The target is a DUF4240 domain-containing protein from Actinomycetes, or possibly one domain of it. Its binding site spans several helices and neighbouring strands and loops, mixing aromatic, aliphatic and charged side chains.

Target sequence: MTTDPVLAARLRQCAVRDQELAKVPGKTAEDVDRWMRVAAENERFLWDVLHDRGWPGHTLVGEQGSADAMLVVQHASQDRKLQRFALGCLIEAVDAGDADAAHVAYLTDRIHLHARVPLRYGTQYERNEHGQYRLLPVEDPETLDERRARMGLEPLDVFERRLREVSGRADVLEERS

Starting minibinder, 69 residues: MDDLLDIAASAKNITELFKLEDEEEEKAKGDPEALAEVDKVFDFVLGYDDPFDPDGSEPSTAKELFKKR

Structure prediction before any mutation:
Amino acid sequence: MTTDPVLAARLRQCAVRDQELAKVPGKTAEDVDRWMRVAAENERFLWDVLHDRGWPGHTLVGEQGSADAMLVVQHASQDRKLQRFALGCLIEAVDAGDADAAHVAYLTDRIHLHARVPLRYGTQYERNEHGQYRLLPVEDPETLDERRARMGLEPLDVFERRLREVSGRADVLEERS
Amino acid sequence: MDDLLDIAASAKNITELFKLEDEEEEKAKGDPEALAEVDKVFDFVLGYDDPFDPDGSEPSTAKELFKKR
Repeated sequence: MTTDPVLAARLRQCAVRDQELAKVPGKTAEDVDRWMRVAAENERFLWDVLHDRGWPGHTLVGEQGSADAMLVVQHASQDRKLQRFALGCLIEAVDAGDADAAHVAYLTDRIHLHARVPLRYGTQYERNEHGQYRLLPVEDPETLDERRARMGLEPLDVFERRLREVSGRADVLEERS
Repeated sequence: MDDLLDIAASAKNITELFKLEDEEEEKAKGDPEALAEVDKVFDFVLGYDDPFDPDGSEPSTAKELFKKR
């Protein structure tokens, strides 16, 4: 049951607009500028939601609406304060049983990435010059899978197998030319 | 700021992106508005470098986002 379906629909719109612009092939400077403006609009909207309602949890907007908010905040990097504020709200919602702990792990690692410190949960990758994905540096690697499990994440090697399957064989294989 | 976007989009990986950002920040040293713009552009490019989304979103890296060929 969703107590604010209008908010859920607006979050859906934010996520769809973001993804449509992200997927435009051969982006011109005008395309990227429009994309940055849409991202800034989404950031302002999410600020209002977080101040008025806290994290848009499962009760308020449903699982999809919460996932849409997570997508928006993950890409909300033009205002570094937003991600930190959202993390606090998200943790409160998770503690109340109304949001996904995995989203806390992903957002934490986003914040670490922008701060250039080691990841905590091993959720961020980069592609190398051969198109292969490489995990970014992680703190305390000997206890990584334990930390991941507490946040509802699968073990790292299981996740990496899925990453190869989703990205296709070409994306995890050596450069063809 | 098209020049900044072109520079950031040229990065092959996050290590190179950080190097390029540091170079542009040094050029903008002493100019807070220029420095803020460098940070904003480079943070935006970095923010879409997420190879996996459990909801099935496609991976987006700086290299993939700014391919023009």

Nothing here is measured in a lab: the structures are computed, and each effect is judged from the predicted interface.

What happens when the binder's loop loses an acidic side chain through D53G?

Result: The predicted effect is neutral, and the starting design remains the current lead. D53 has no steady target contact, and glycine only grazes target Y106, although the pose shifts.

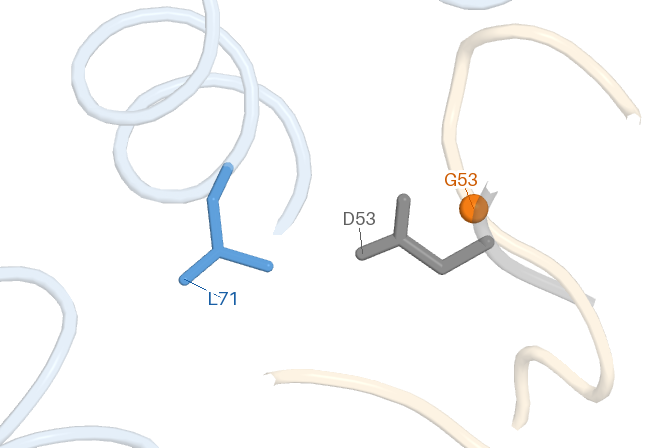
D53G near target L71, with the old side chain gray, the new residue orange and target residues blue. Dashes in these pictures mark polar contacts in a single prediction; the description keeps to bonds found in a majority of the models.

How does the loop respond to F52L?

Result: Affinity is expected to hold steady, so the current lead stays. Phenylalanine rests against target F159, while leucine, also hydrophobic, reaches Y125 and L163 as well, to no evident benefit.

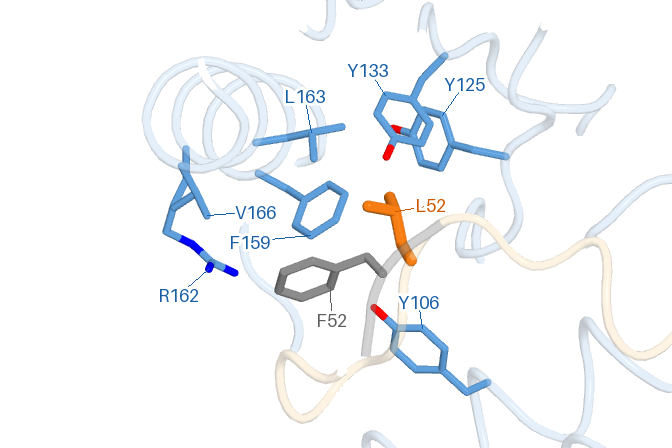
F52L among target Y125, Y133, F159 and L163.

What does D43H do in the binder's third helix?

Result: It is expected to enhance affinity, and this design becomes the current lead. Aspartate forms a salt bridge with target R80, whereas histidine lies against R80 and hydrogen-bonds to target H114. In the shifted pose, binder D39 takes over the salt bridge and binder F66 meets target W35, which may also help.

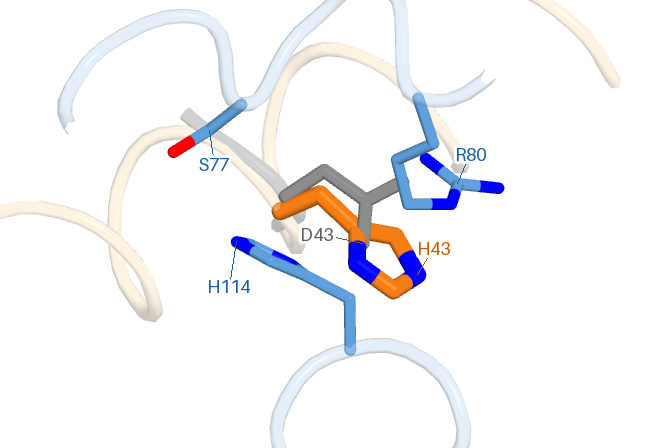
D43H beside target S77, R80 and H114.

What about a larger ring there, H43Y?

Result: The predicted effect is strongly negative. Tyrosine still touches target R80 and H114, but hydrogen-bonds to Q83 instead of H114, and the binder shifts. Histidine's size and bonding geometry probably fit better.

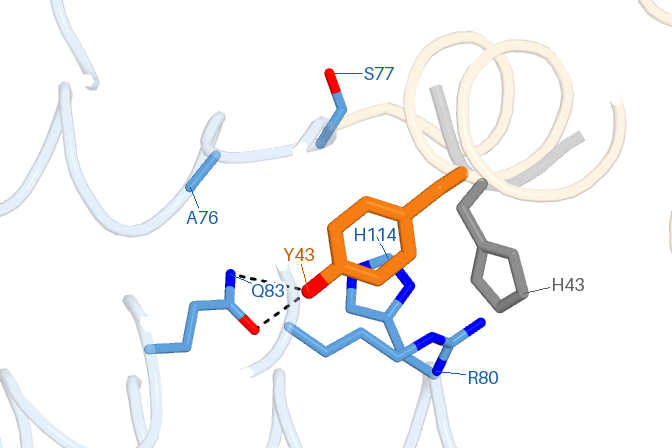
H43Y with target R80, Q83 and H114.

What follows from N13R, just before the binder's second helix?

Result: This substitution is expected to reduce affinity sharply. Asparagine only brushes target E126 and R134, yet with arginine the binder cannot be placed reliably. Such light contacts do not explain the loss.

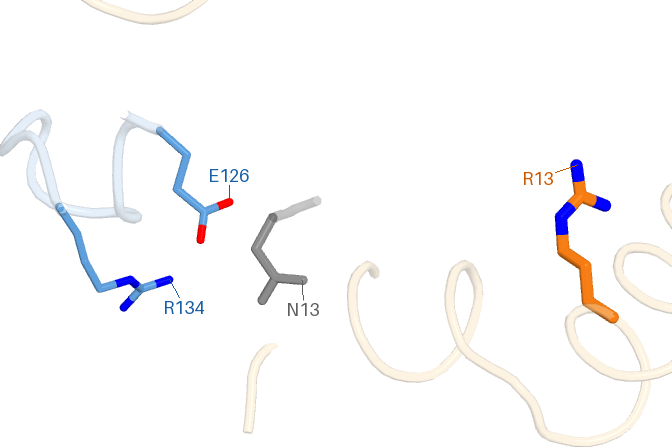
N13R overlaid on the earlier pose, near target E126 and R134.

How does the third helix take an added hydroxyl, G47S?

Result: The predicted effect is positive, and S47 joins H43 in the current lead. Serine keeps glycine's backbone hydrogen bond to target R110, while also nestling against target H75 and bonding to its backbone. It plausibly fills a small polar gap.

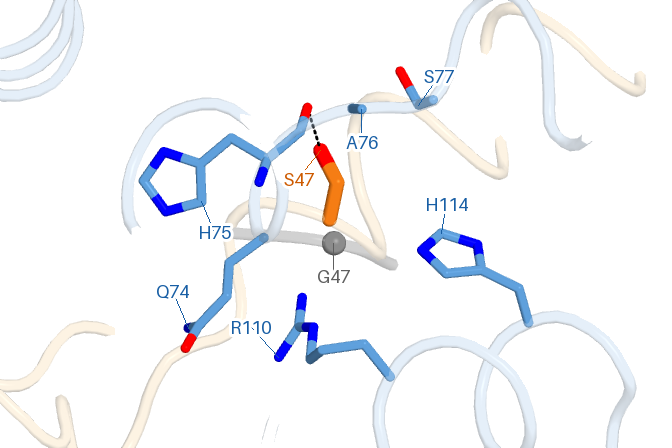
G47S near target H75 and R110.

What comes of F66N in the binder's fourth helix?

Result: The predicted effect is large and negative. Phenylalanine leans on target W35, whereas asparagine merely skims target R162 in a shifted pose. The aromatic contact may hold this helix in place.

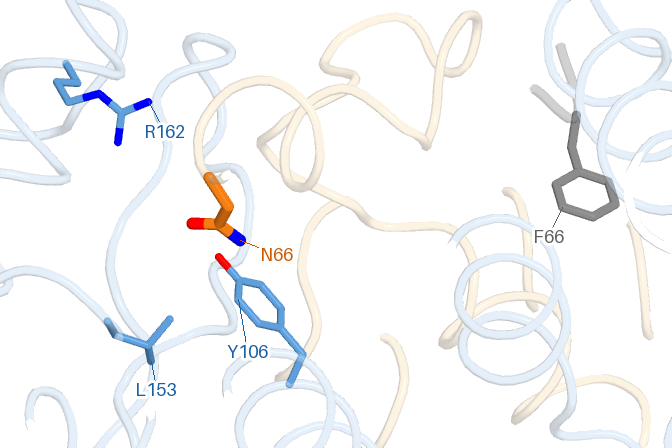
F66N near target Y106 and R162, with the old binder overlaid on the new pose.

Does removing a charge from the second helix with E21Q matter?

Result: Predicted affinity is about the same, and E21 stays. Its salt bridge to target R116 becomes a hydrogen bond, apparently an adequate replacement.

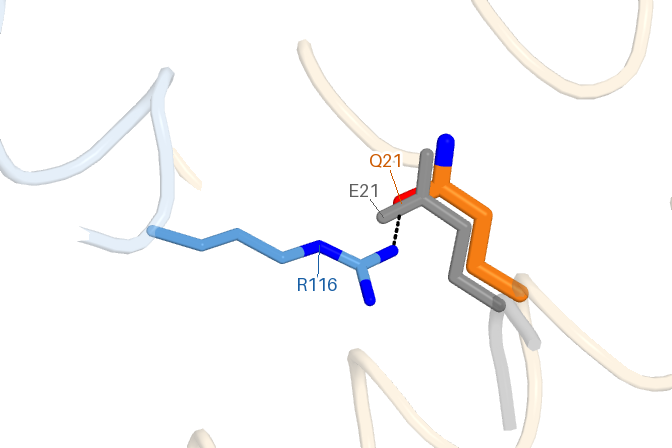
E21Q beside target R116.

What if F18W, in the second helix, accompanies F52L?

Result: The predicted effect is neutral, and neither is kept. Tryptophan retains contact with target R116 and adds L113, but the backbone bond to R116 goes. Leucine holds target F159 and L163 while releasing Y125 and Y133.

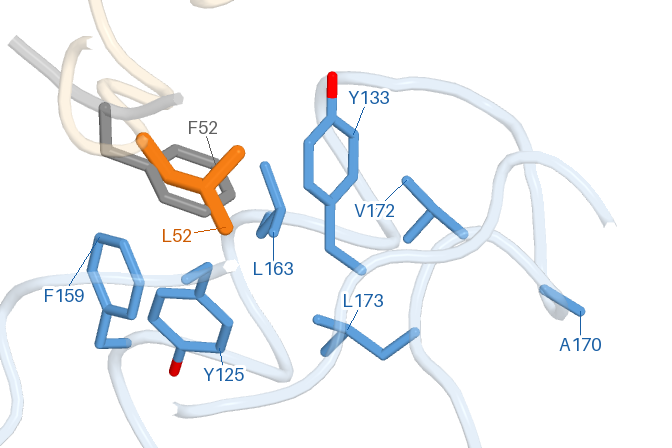
F52L among target Y125, Y133, F159 and L163.

How does a design fare with the loop substitution E58D plus F66H?

Result: The pair is expected to reduce affinity greatly. Binder position 58 loses a faint touch on target K23, position 66 loses target W35, and the pose shifts. The parallel with F66N points to position 66, though neither substitution is isolated here.

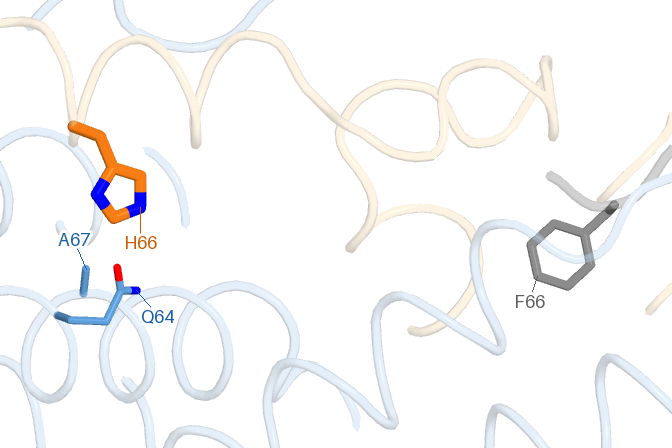
F66H near target Q64 and A67, with the old binder overlaid on the new pose.

And N13A together with D39Y in the third helix?

Result: The predicted effect is strongly negative, with no reliable pose. In the current lead, N13 contacts target E126 and D39 pairs with target R80, a salt bridge that tyrosine cannot make. Either substitution, or both, could be responsible.

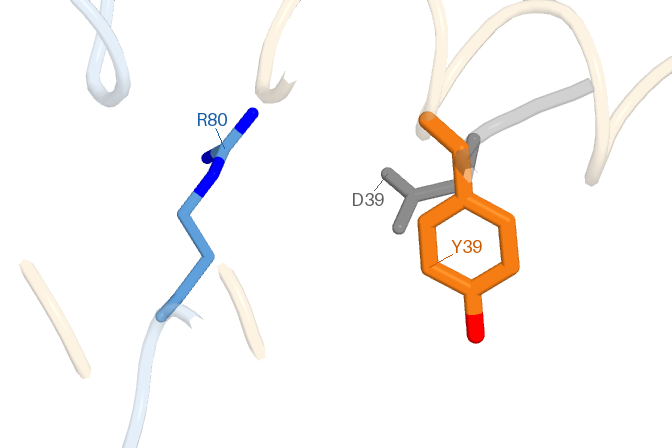
D39Y beside target R80.

What do F44D and S47P do to the third helix?

Result: They are expected to reduce affinity severely, and no dependable pose emerges. F44D puts a charge where a ring lay against target W35 and M36. S47P removes the hydroxyl bonded to target H75 and may distort the helix. Their shares cannot be separated.

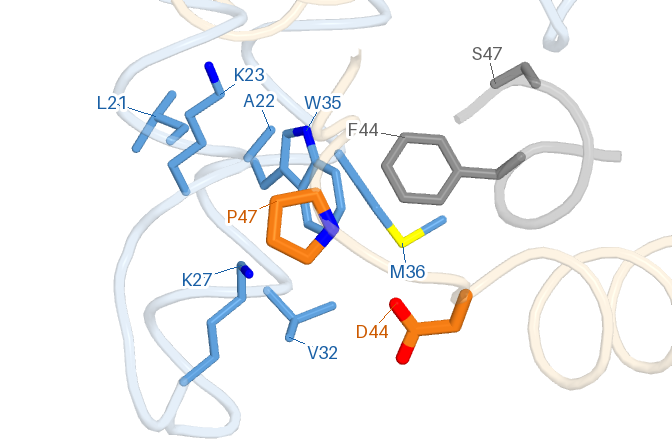
F44D and S47P overlaid on the earlier pose, with target V32, W35 and M36.

What happens when D53G returns with its loop neighbour P54M?

Result: The pair is expected to enhance affinity, and both enter the current lead. Proline touches target Y106, while the longer methionine also reaches T123 and F159. Glycine gives up a faint contact with target L71. Elsewhere, binder N13 bonds to the backbone of target R127, and binder E58 pairs with target K23. Since D53G alone was neutral earlier, methionine may matter more, but glycine's flexibility could help it settle.

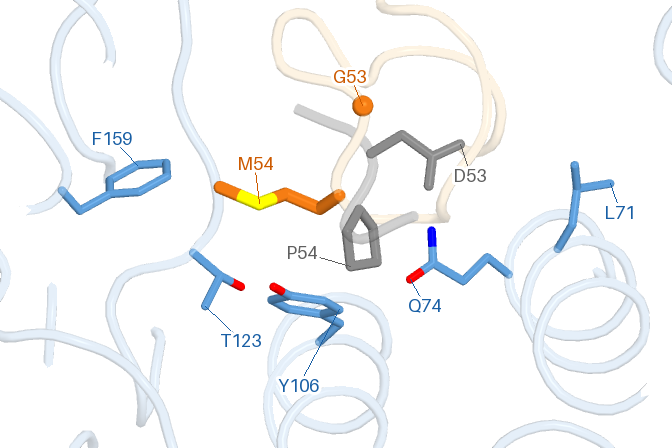
P54M and D53G with target L71, Y106, T123 and F159.

What about T15S in the second helix, with R69K at the binder's end?

Result: No real change in affinity is predicted, so the current lead stands. Serine preserves threonine's backbone and side-chain hydrogen bonds to target E126, and lysine sits against target G26 as arginine does.

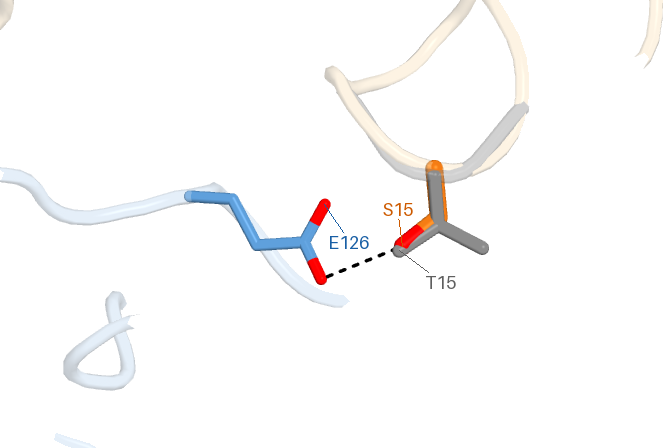
T15S beside target E126.

How does an amide compare there, in T15N?

Result: The predicted effect is negative. Asparagine loses the bonds to target E126, and in the shifted pose binder N13 and L46 lose their bonds to target R127 and R110, respectively. A small hydroxyl side chain seems to suit this spot.

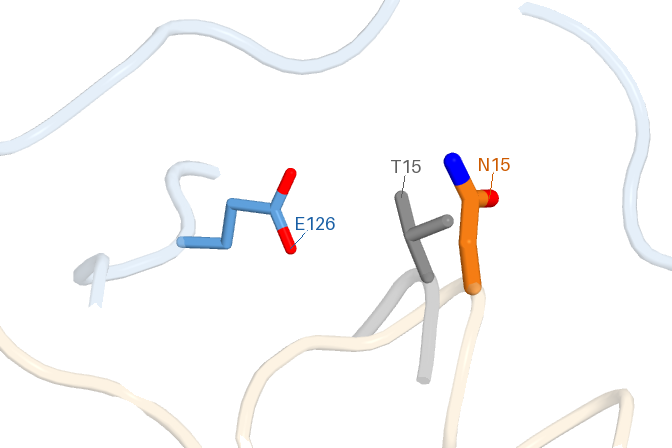
T15N near target E126.

What does R69K do alone?

Result: Its predicted effect is neutral, and R69 stays. Either long, basic side chain rests against target G26.

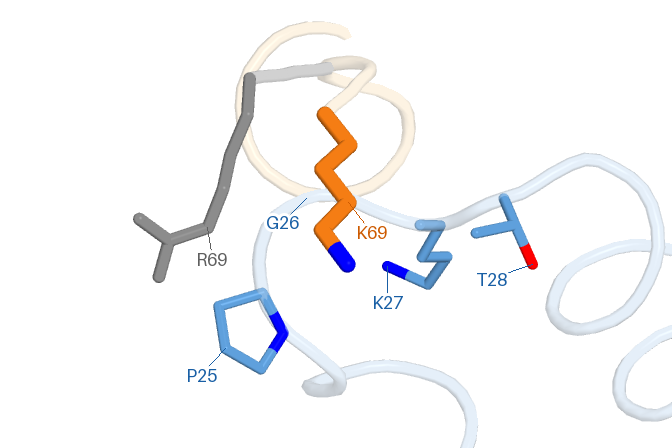
R69K near target G26 and K27.

What does a negative charge bring in N13E?

Result: It is expected to reduce affinity sharply, leaving no trustworthy pose. Asparagine fits against target E126 and R127 and bonds to the latter's backbone. Because arginine also fares badly, size or loop geometry is a likelier explanation than charge repulsion alone.

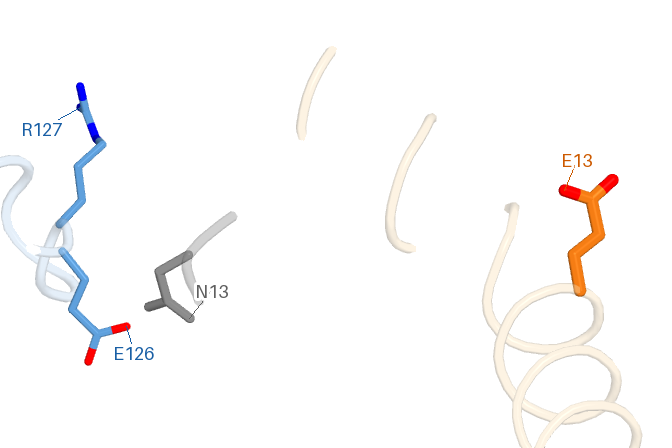
N13E overlaid on the earlier pose, near target E126 and R127.

The best design overall carries D43H, G47S, D53G and P54M, and its confidently predicted interface ranks far above that of the start.

Final sequence: MDDLLDIAASAKNITELFKLEDEEEEKAKGDPEALAEVDKVFHFVLSYDDPFGMDGSEPSTAKELFKKR

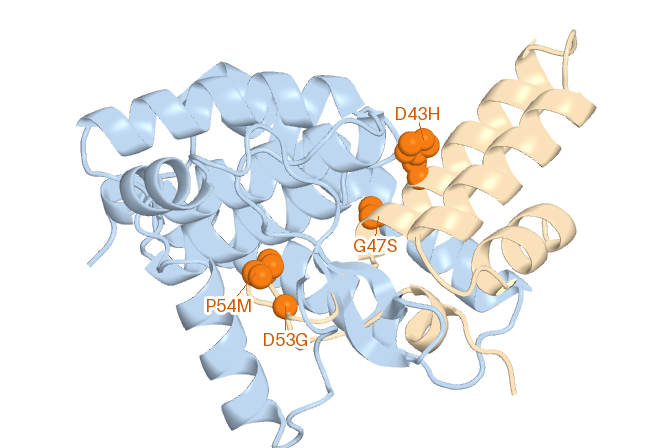
The final complex, with the target pale blue, the binder pale orange and side chains that differ from the start as orange spheres.

What, then, does this target want? In the binder's third helix, the predictions favor histidine at 43 against target R80 and H114, and serine at 47 beside target H75. Binder F44, Y48 and F66 supply aromatic rings around target W35, though Y48 is never varied. The predictions also favor asparagine at 13 and a small hydroxyl at 15 along target E126 and R127, and the G53 and M54 pair, whose methionine reaches target Y106 and F159.

The binder has latitude for leucine at 52, glutamine at 21 and lysine at 69. The predictions argue against tyrosine at 43, long charged residues at 13, asparagine at 15 and polar replacements for F66, as well as the combinations N13A with D39Y and F44D with S47P.